Researcher: The binder covers one face of a β-sheet and its bordering loops on the copper resistance protein NlpE from Cytophagales, possibly a single domain of it.

The target sequence: MSCFLLLAAYGLTYGQLTTLFPPATAGYKPVGKPDCTSMNMAGLPPMNTCSQKYSNGKQIITISLTEYPKGNPTMVDYGAGGNRQGDDPSAGAHSYEKLVVGRAKGSVTFMKQTKLATASLTVDNTLLLDVNGANQPDAEAVKALAKALKL

The starting design, a helical minibinder of 81 residues: NEDDEDDYFSSFILFAPSLRLRNVYKLVALAEKKGVSKKDLKQFKKFLEKRLKQYRESDNKYLKKEVDSILEALDKLIKKN

Folding the sequences together gives this model.
């Protein structure tokens, strides 16, 4: 009883966010400390966010985690739609692939012209996960880091 | 110019960064509906600037434009309050 209540009393949601960051993966290692911020204002869902940068020595991938302890009723399902590839004059060739990691579901995208790879996943309306990598050769490192999230 | 880009914007709504920005649009709309104070809106703007920085620094002009539009809408809301 006491240990359970003690964990609840310490605002474990914020501390629990940093425990979700993966270890070194796909040649990327964490660099620097997690950067965490909370937002609690009347009229908006309370939210906690943490980010962690990863580097392979040349490129940076940033993992951003946002928690809504009381839920976010406006959250959008990132896993909508099927796998596809496309090409358009403004963004160039791109891909979109559904992704499931434990309870989290969403997608990974790669924009070939800008070399931007992004994985975005949600757990219900309470957790939003984003893995973003600039100057990526493809989506594989971003996808690997997303799959290594400790969900 | 904006009208010519609407079909491409619909494509961007389906990829991950655009879907995240849609959630941000909905939070800004909720802040307007709930009458969030000027002080809190300024704090919310600082929070969003930090969270959206990677999209503003992207080579993708549609993501940059979309982030700028969100922040501009928030600035207009701050001026109203």
């Amino acid at each position: 009883m006491s240990c359970f209540l003690l964990l609840a009393a310490y605002g474990l949601t914020y501390g629990q966010l940093t425990t979700l960051f993966p270890p070194a993966t796909a040649g990327y290692k964490p660099v620097g400390k997690p950067d965490c911020t909370s937002m609690n204002m009347a009229g908006l869902p309370p939210m906690n966010t943490c980010s962690q940068k990863y580097s392979n020595g040349k490129q940076i991938i940033t993992i951003s985690l946002t928690e809504y302890p009381k839920g976010n009723p406006t959250m959008v399902d990132y896993g909508a739609g099927g796998n596809r590839q496309g090409d358009d004059p403004s963004a160039g060739a791109h891909s979109y692939e559904k992704l499931v990691v434990g309870r989290a579901k969403g997608s990974v995208t790669f924009m070939k012209q800008t070399k931007l790879a992004t994985a975005s996943l949600t757990v219900d309306n309470t957790l939003l996960l984003d893995v973003n990598g600039a100057n990526q050769p493809d989506a594989e490192a971003v996808k690997a880091l997303a799959k290594a999230l400790k969900l | 110019n904006e009208d010519d880009e609407d079909d491409y914007f619909s494509s961007f709504i389906l990829f991950a960064p655009s879907l995240r920005l849609r959630n941000v649009y909905k939070l800004v709309a909720l802040a307007e509906k709930k009458g969030v104070s000027k002080k809190d809106l300024k704090q919310f703007k600082k929070f969003l600037e930090k969270r959206l920085k990677q999209y503003r620094e992207s080579d993708n002009k549609y993501l940059k434009k979309e982030v700028d539009s969100i922040l501009e809408a928030l600035d207009k809301l701050i001026k109203k309050n």

Modeller: The structures and all gains or losses in binding are computed, not measured. Each trial mutates the incumbent, the best binder so far, and is compared with it. When mutations come together, explanations are inferences.

Researcher: What happens with L14R, R20M and K50R?

Modeller: The design ranks better and becomes the incumbent. In helix 2, M20 still lies against the target's L128 and D130, though the arginine's salt bridge to D130 is gone. In helix 3, R50 keeps the salt bridge to the target's D35 and adds a hydrogen bond to the C36 backbone. Position 14 loses only a marginal contact. Either methionine's fit beside a leucine or arginine's extra reach could explain the gain.

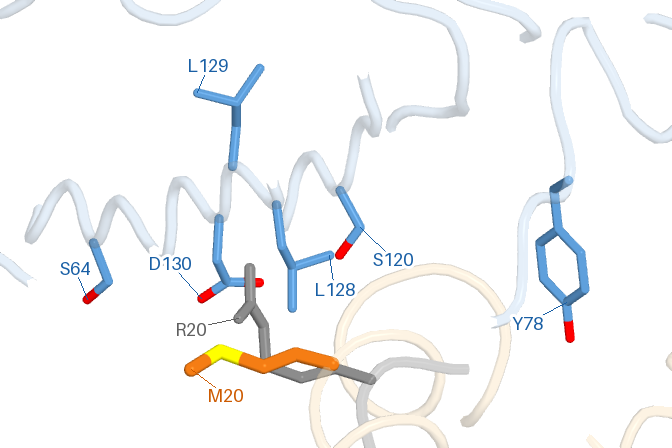
R20M near the target's Y78, L128 and D130, with the old side chain gray, the new one orange and target residues blue. These views use one predicted model apiece and draw its polar contacts as dashes; the text counts only contacts that most of the models share.

Researcher: Next come M20Q and A31N.

Modeller: That pair is predicted to bind far worse, and the binder cannot be placed reliably. M20 lay against the target's L128 and A31 against its L44. Both mutations put an amide beside a leucine, which offers no hydrogen bonds to replace those with water.

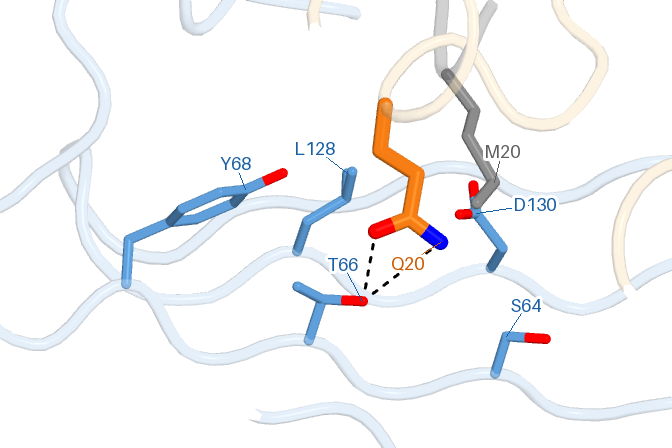
M20Q near the target's S64, L128 and D130.

Researcher: And V36W with R50Q?

Modeller: These rank far worse, with no dependable complex to inspect. The binder's V36 sits in a loop against the target's G43, where tryptophan may be too bulky. Glutamine at 50 also removes the charge that paired with the target's D35.

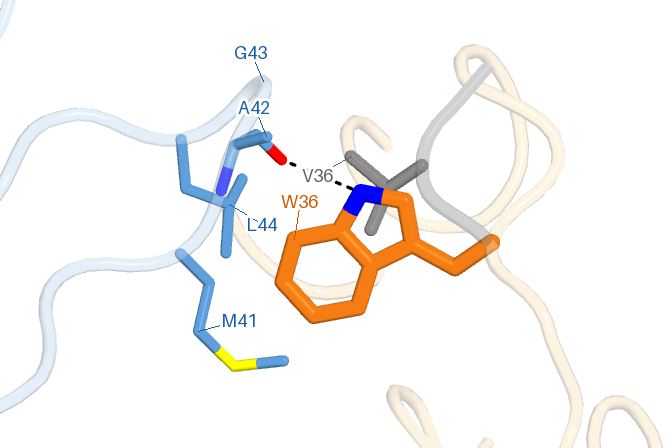
V36W beside the target loop from M41 to L44.

Researcher: How do L27K and Y55N fare?

Modeller: Predicted binding is far worse, and the docking is uncertain. L27 in helix 2 rested on the target's P45 and M47, a nonpolar patch unlikely to welcome a charge. In helix 3, asparagine may be too short to replace Y55's hydrogen bond to the target's D130.

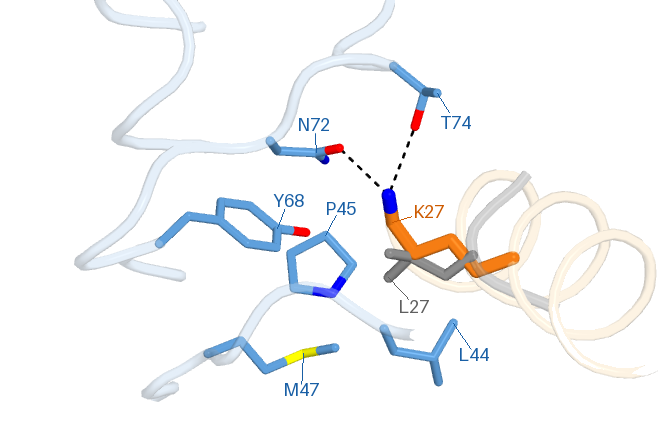
L27K near the target's L44, P45 and M47.

Researcher: What about K34S, R50K and Y55R?

Modeller: They rank about the same, so the incumbent stays. S34 gains a hydrogen bond to the target's G43 backbone. K50 retains the salt bridge to the target's D35 but loses C36 and T37, while R55 reaches D130 through a salt bridge. Both acidic residues still have partners, which may explain the tolerance.

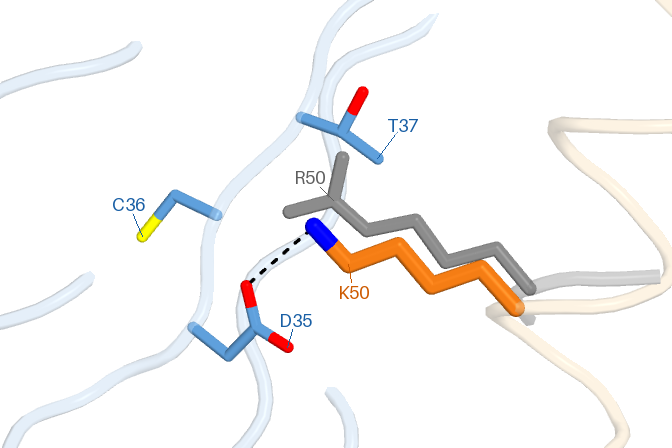
R50K beside the target's D35, C36 and T37.

Researcher: Take L19M, F44L and F47Y.

Modeller: This variant ranks worse. M19 trades the target's Y78 for V76. At 44, leucine still touches the target's M39 and M41 but no longer its L44, so a smaller side chain may underfill that patch. Y47 keeps the phenylalanine's neighbours. The binder also moves, and Y55 loses its hydrogen bond to the target's D130.

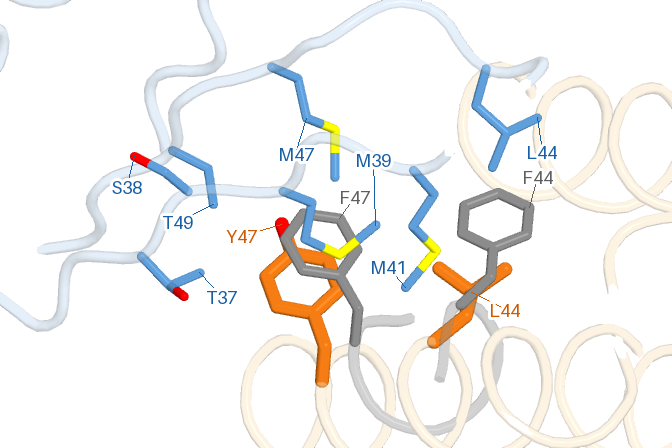
F47Y and F44L near the target's M39, M41, L44 and M47.

Researcher: What do F15L and K34H do?

Modeller: Predicted binding is essentially unchanged, and neither is kept. F15 in helix 1 only grazed the target's T109, and leucine finds no lasting partner. H34, like serine before it, hydrogen-bonds to the target's G43 backbone without an evident benefit.

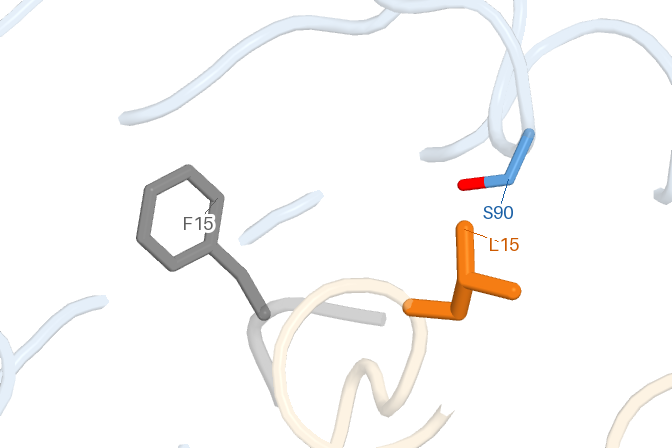
F15L with the target's S90, the old binder overlaid on the new pose.

Researcher: Then I13T, L30I and F47H?

Modeller: The design is predicted to bind worse. Position 13 is off the interface either way. I30 keeps the target's L44 but loses T74, and H47 loses the target's T37 as the binder repositions. Histidine is smaller and more polar than phenylalanine, plausibly a poorer match for the target's M39 and M47.

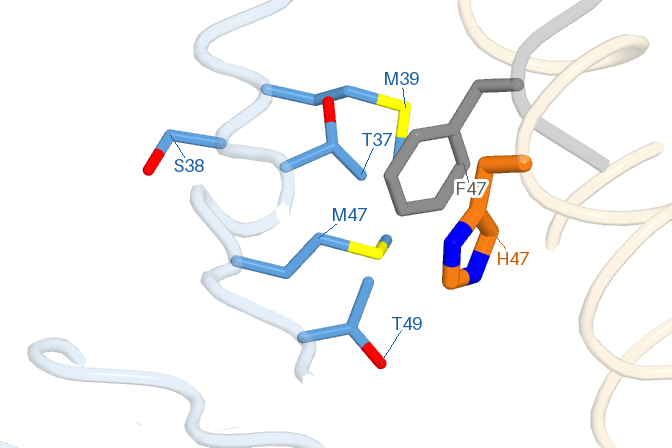
F47H among the target's T37, M39, M47 and T49.

Researcher: Consider K34R, D40N and F44K.

Modeller: Together they rank far worse, leaving no trustworthy binding arrangement. K34 touched the target's G43 and D40 its M41. My main suspect is F44K, which puts a charge where a ring covered the target's M39, M41 and L44, though it is not tested alone.

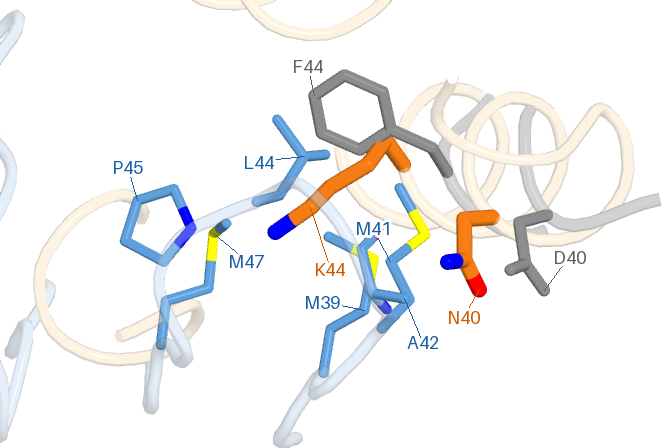
F44K and D40N near the target's M39, M41 and L44, with the variant overlaid on the earlier design's pose.

Researcher: What comes of L19S and R22T?

Modeller: The pair is predicted to bind better and is carried forward. L19, early in helix 2, simply leaned on the target's Y78 and S120. Serine keeps those contacts, hydrogen-bonds to S120 and D130, and bonds through its backbone to Y78 and D130. T22 only brushes the target's Y78. The binder settles differently, with backbone bonds from P17 to the target's N132 and from M20 to D130. A small polar residue seems to let the main chain approach the sheet.

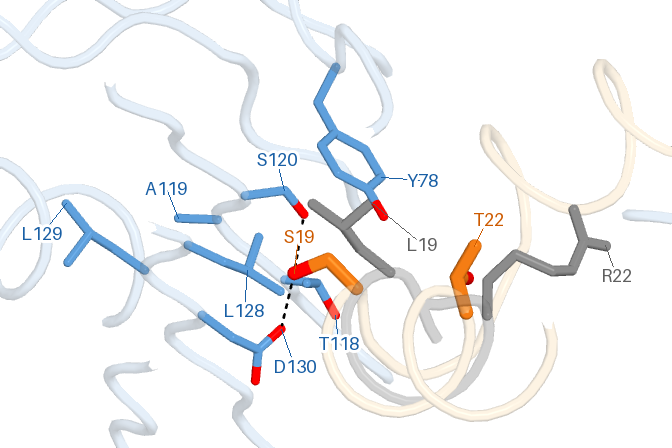
L19S and R22T near the target's Y78, S120 and D130, with the old binder overlaid on the new pose.

Researcher: How about L30I, R50K and Y55H?

Modeller: That combination ranks far worse. I30 keeps the leucine's contacts, but K50 loses its bonds to the target's D35 and C36, and H55 no longer bonds to D130. The backbone bonds from P17 to the target's N132 and from S19 to D130 also disappear. Lysine at 50 was tolerated earlier, when both aspartates kept their helix 3 partners; here neither does.

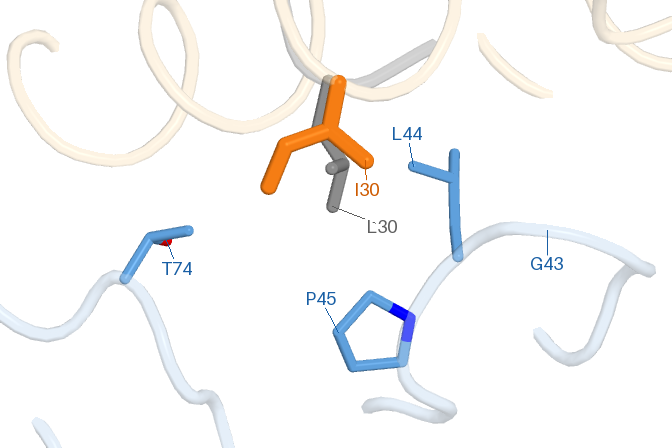
L30I near the target's L44, P45 and T74.

Researcher: And P17S, K34N and Q54P?

Modeller: This set ranks better, giving a new incumbent. S17 preserves the backbone bonds to the target's T118 and N132, and N34 adds one to the G43 backbone. P54 gives up glutamine's hydrogen bond to the target's S51 but rests against K53 and T62, while the binder's E57 gains a salt bridge to K53. Proline may reshape this part of helix 3 favorably, but no mutation can be credited alone.

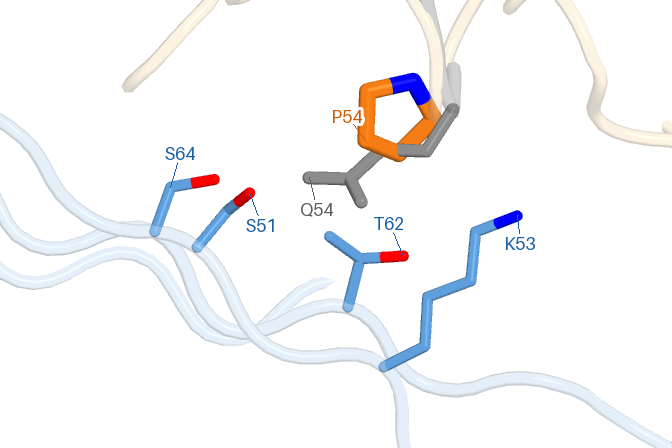
Q54P near the target's S51, K53 and T62.

Researcher: What is the effect of M20H and N23F?

Modeller: Far worse binding is predicted. H20 loses methionine's backbone bond to the target's D130. F23 exchanges hydrogen bonds to the target's Y68 and N72 for contact with T74, M75 and Y78. The binder's S17 and S19 lose bonds too, suggesting that the rings disturb the close fit of helix 2.

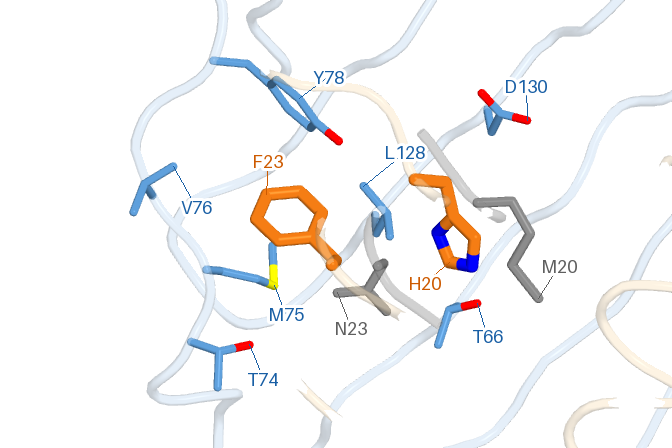
N23F and M20H near the target's M75, Y78, L128 and D130.

Researcher: Now S10V, P54V and Y55Q.

Modeller: They rank worse. Position 10 stays away from the target. V54 loses the target's T62, and E57's salt bridge to K53 goes. Q55 skims the sheet where tyrosine hydrogen-bonded to the target's S64 and D130. As with asparagine and histidine, a shorter side chain at 55 may not span the gap.

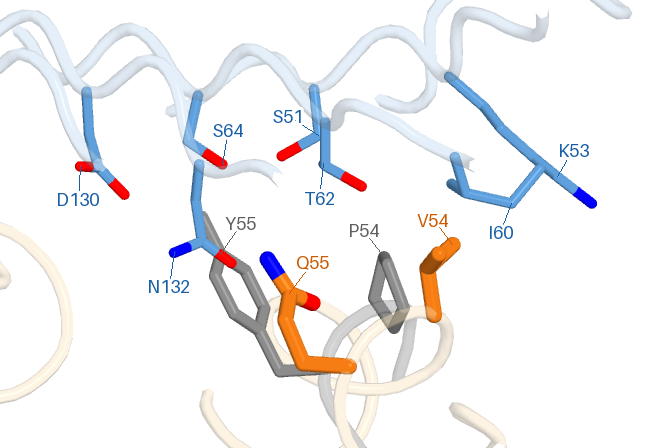
Y55Q and P54V near the target's K53, T62, S64 and D130.

Researcher: Where do F15L, N23Q and R51S land?

Modeller: About level with the incumbent, which stands. L15 picks up the target's Y78. Q23 trades the target's Y68 and N72 for hydrogen bonds to T74, V76 and Y78, while S51 has only faint contact with T37 and T49, which arginine lay against. Gains and losses may cancel.

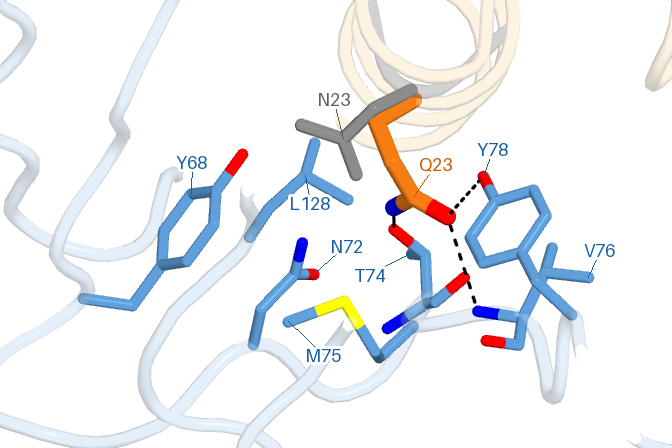
N23Q among the target's Y68, N72, T74, V76 and Y78.

Researcher: And N23Q paired with V36L?

Modeller: Again there is no real change in rank, and neither is adopted. Q23 makes the same alternative bonds, so this target loop appears to accept either amide. L36 reaches the target's M41 and L44 as well as G43, but the binder's L30, A31 and N34 give up contacts.

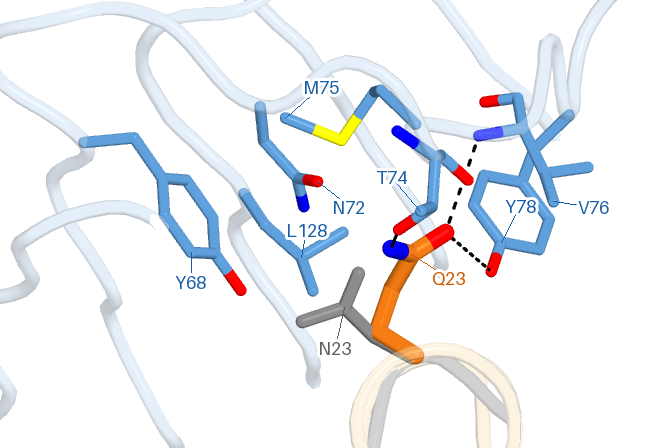
N23Q near the target's T74, M75, V76 and L128.

Researcher: What follows from D7S, S18K and F44Y?

Modeller: The variant is predicted to bind worse. Position 7 is off the interface, and Y44 keeps the phenylalanine's contacts. K18 loses serine's hydrogen bond to the target's D130, and neighbouring S17 and S19 lose bonds to T118 and D130. A long side chain may disrupt this tight turn despite its complementary charge, though the added hydroxyl at 44 could also cost something.

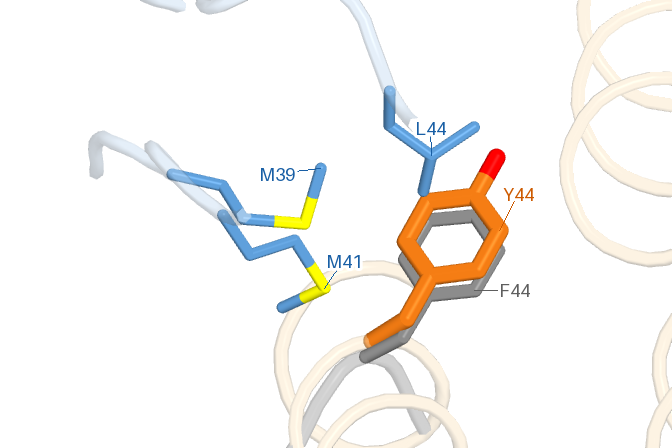
F44Y against the target's M39, M41 and L44.

Researcher: Suppose we take L27M, D59T and N60I.

Modeller: The result ranks far worse. M27 keeps the target's P45 and M47 and adds L44, so its contacts do not explain the drop. In the loop after helix 3, D59 and N60 both hydrogen-bonded to the target's N135, and N60 also to the T114 backbone. Their replacements lose those bonds, and P54 and Y55 leave the target's T62, suggesting that the loop anchors this end.

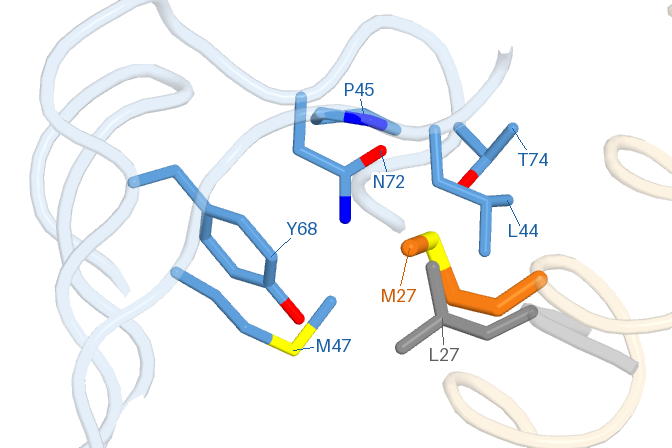
L27M near the target's L44, P45 and M47.

Researcher: What about D40E and F44E?

Modeller: It is predicted to bind far worse, with no convincing placement on the target. D40E merely lengthens an acid beside the target's M41. F44E puts a charge against the target's M39, M41 and L44, as F44K did, so that nonpolar patch appears to reject either sign.

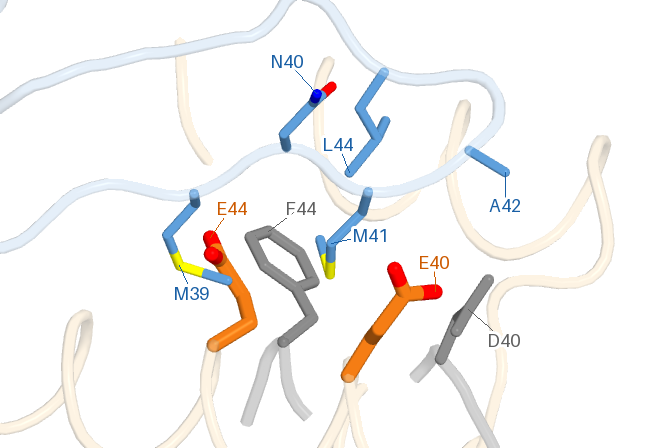
F44E and D40E near the target's M39, M41 and L44.

Researcher: Which design is best overall?

Modeller: The one carrying L14R, P17S, L19S, R20M, R22T, K34N, K50R and Q54P. It ranks far better than the start, and its interface is predicted with confidence.

Its sequence: NEDDEDDYFSSFIRFASSSMLTNVYKLVALAEKNGVSKKDLKQFKKFLERRLKPYRESDNKYLKKEVDSILEALDKLIKKN

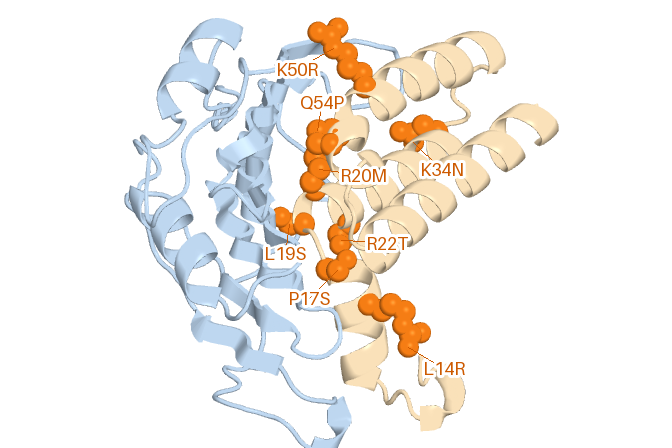
The final complex, with the target pale blue, the binder pale orange and side chains that differ from the start as orange spheres.

Researcher: What does this target want from a binder?

Modeller: The predictions favor nonpolar cover for the target's M39, M41, L44, P45 and M47, supplied by the binder's F44, F47, L27 and L30, with a small A31 alongside. Around the target's S120, D130 and N132, they favor serines at 17 to 19 that allow close hydrogen bonding, methionine at 20, and a long donor such as tyrosine at 55. Position 23 takes either amide.

At the edges, they favor a positive residue at 50 for the target's D35, P54 and E57 beside its K53, and polar D59 and N60 for its N135. Avoid charges at 27 and 44, bulky residues at 18 and 23, shorter side chains at 55, and loss of the bonding groups at 59 and 60. Each warning rests on combined mutations, so each remains an inference.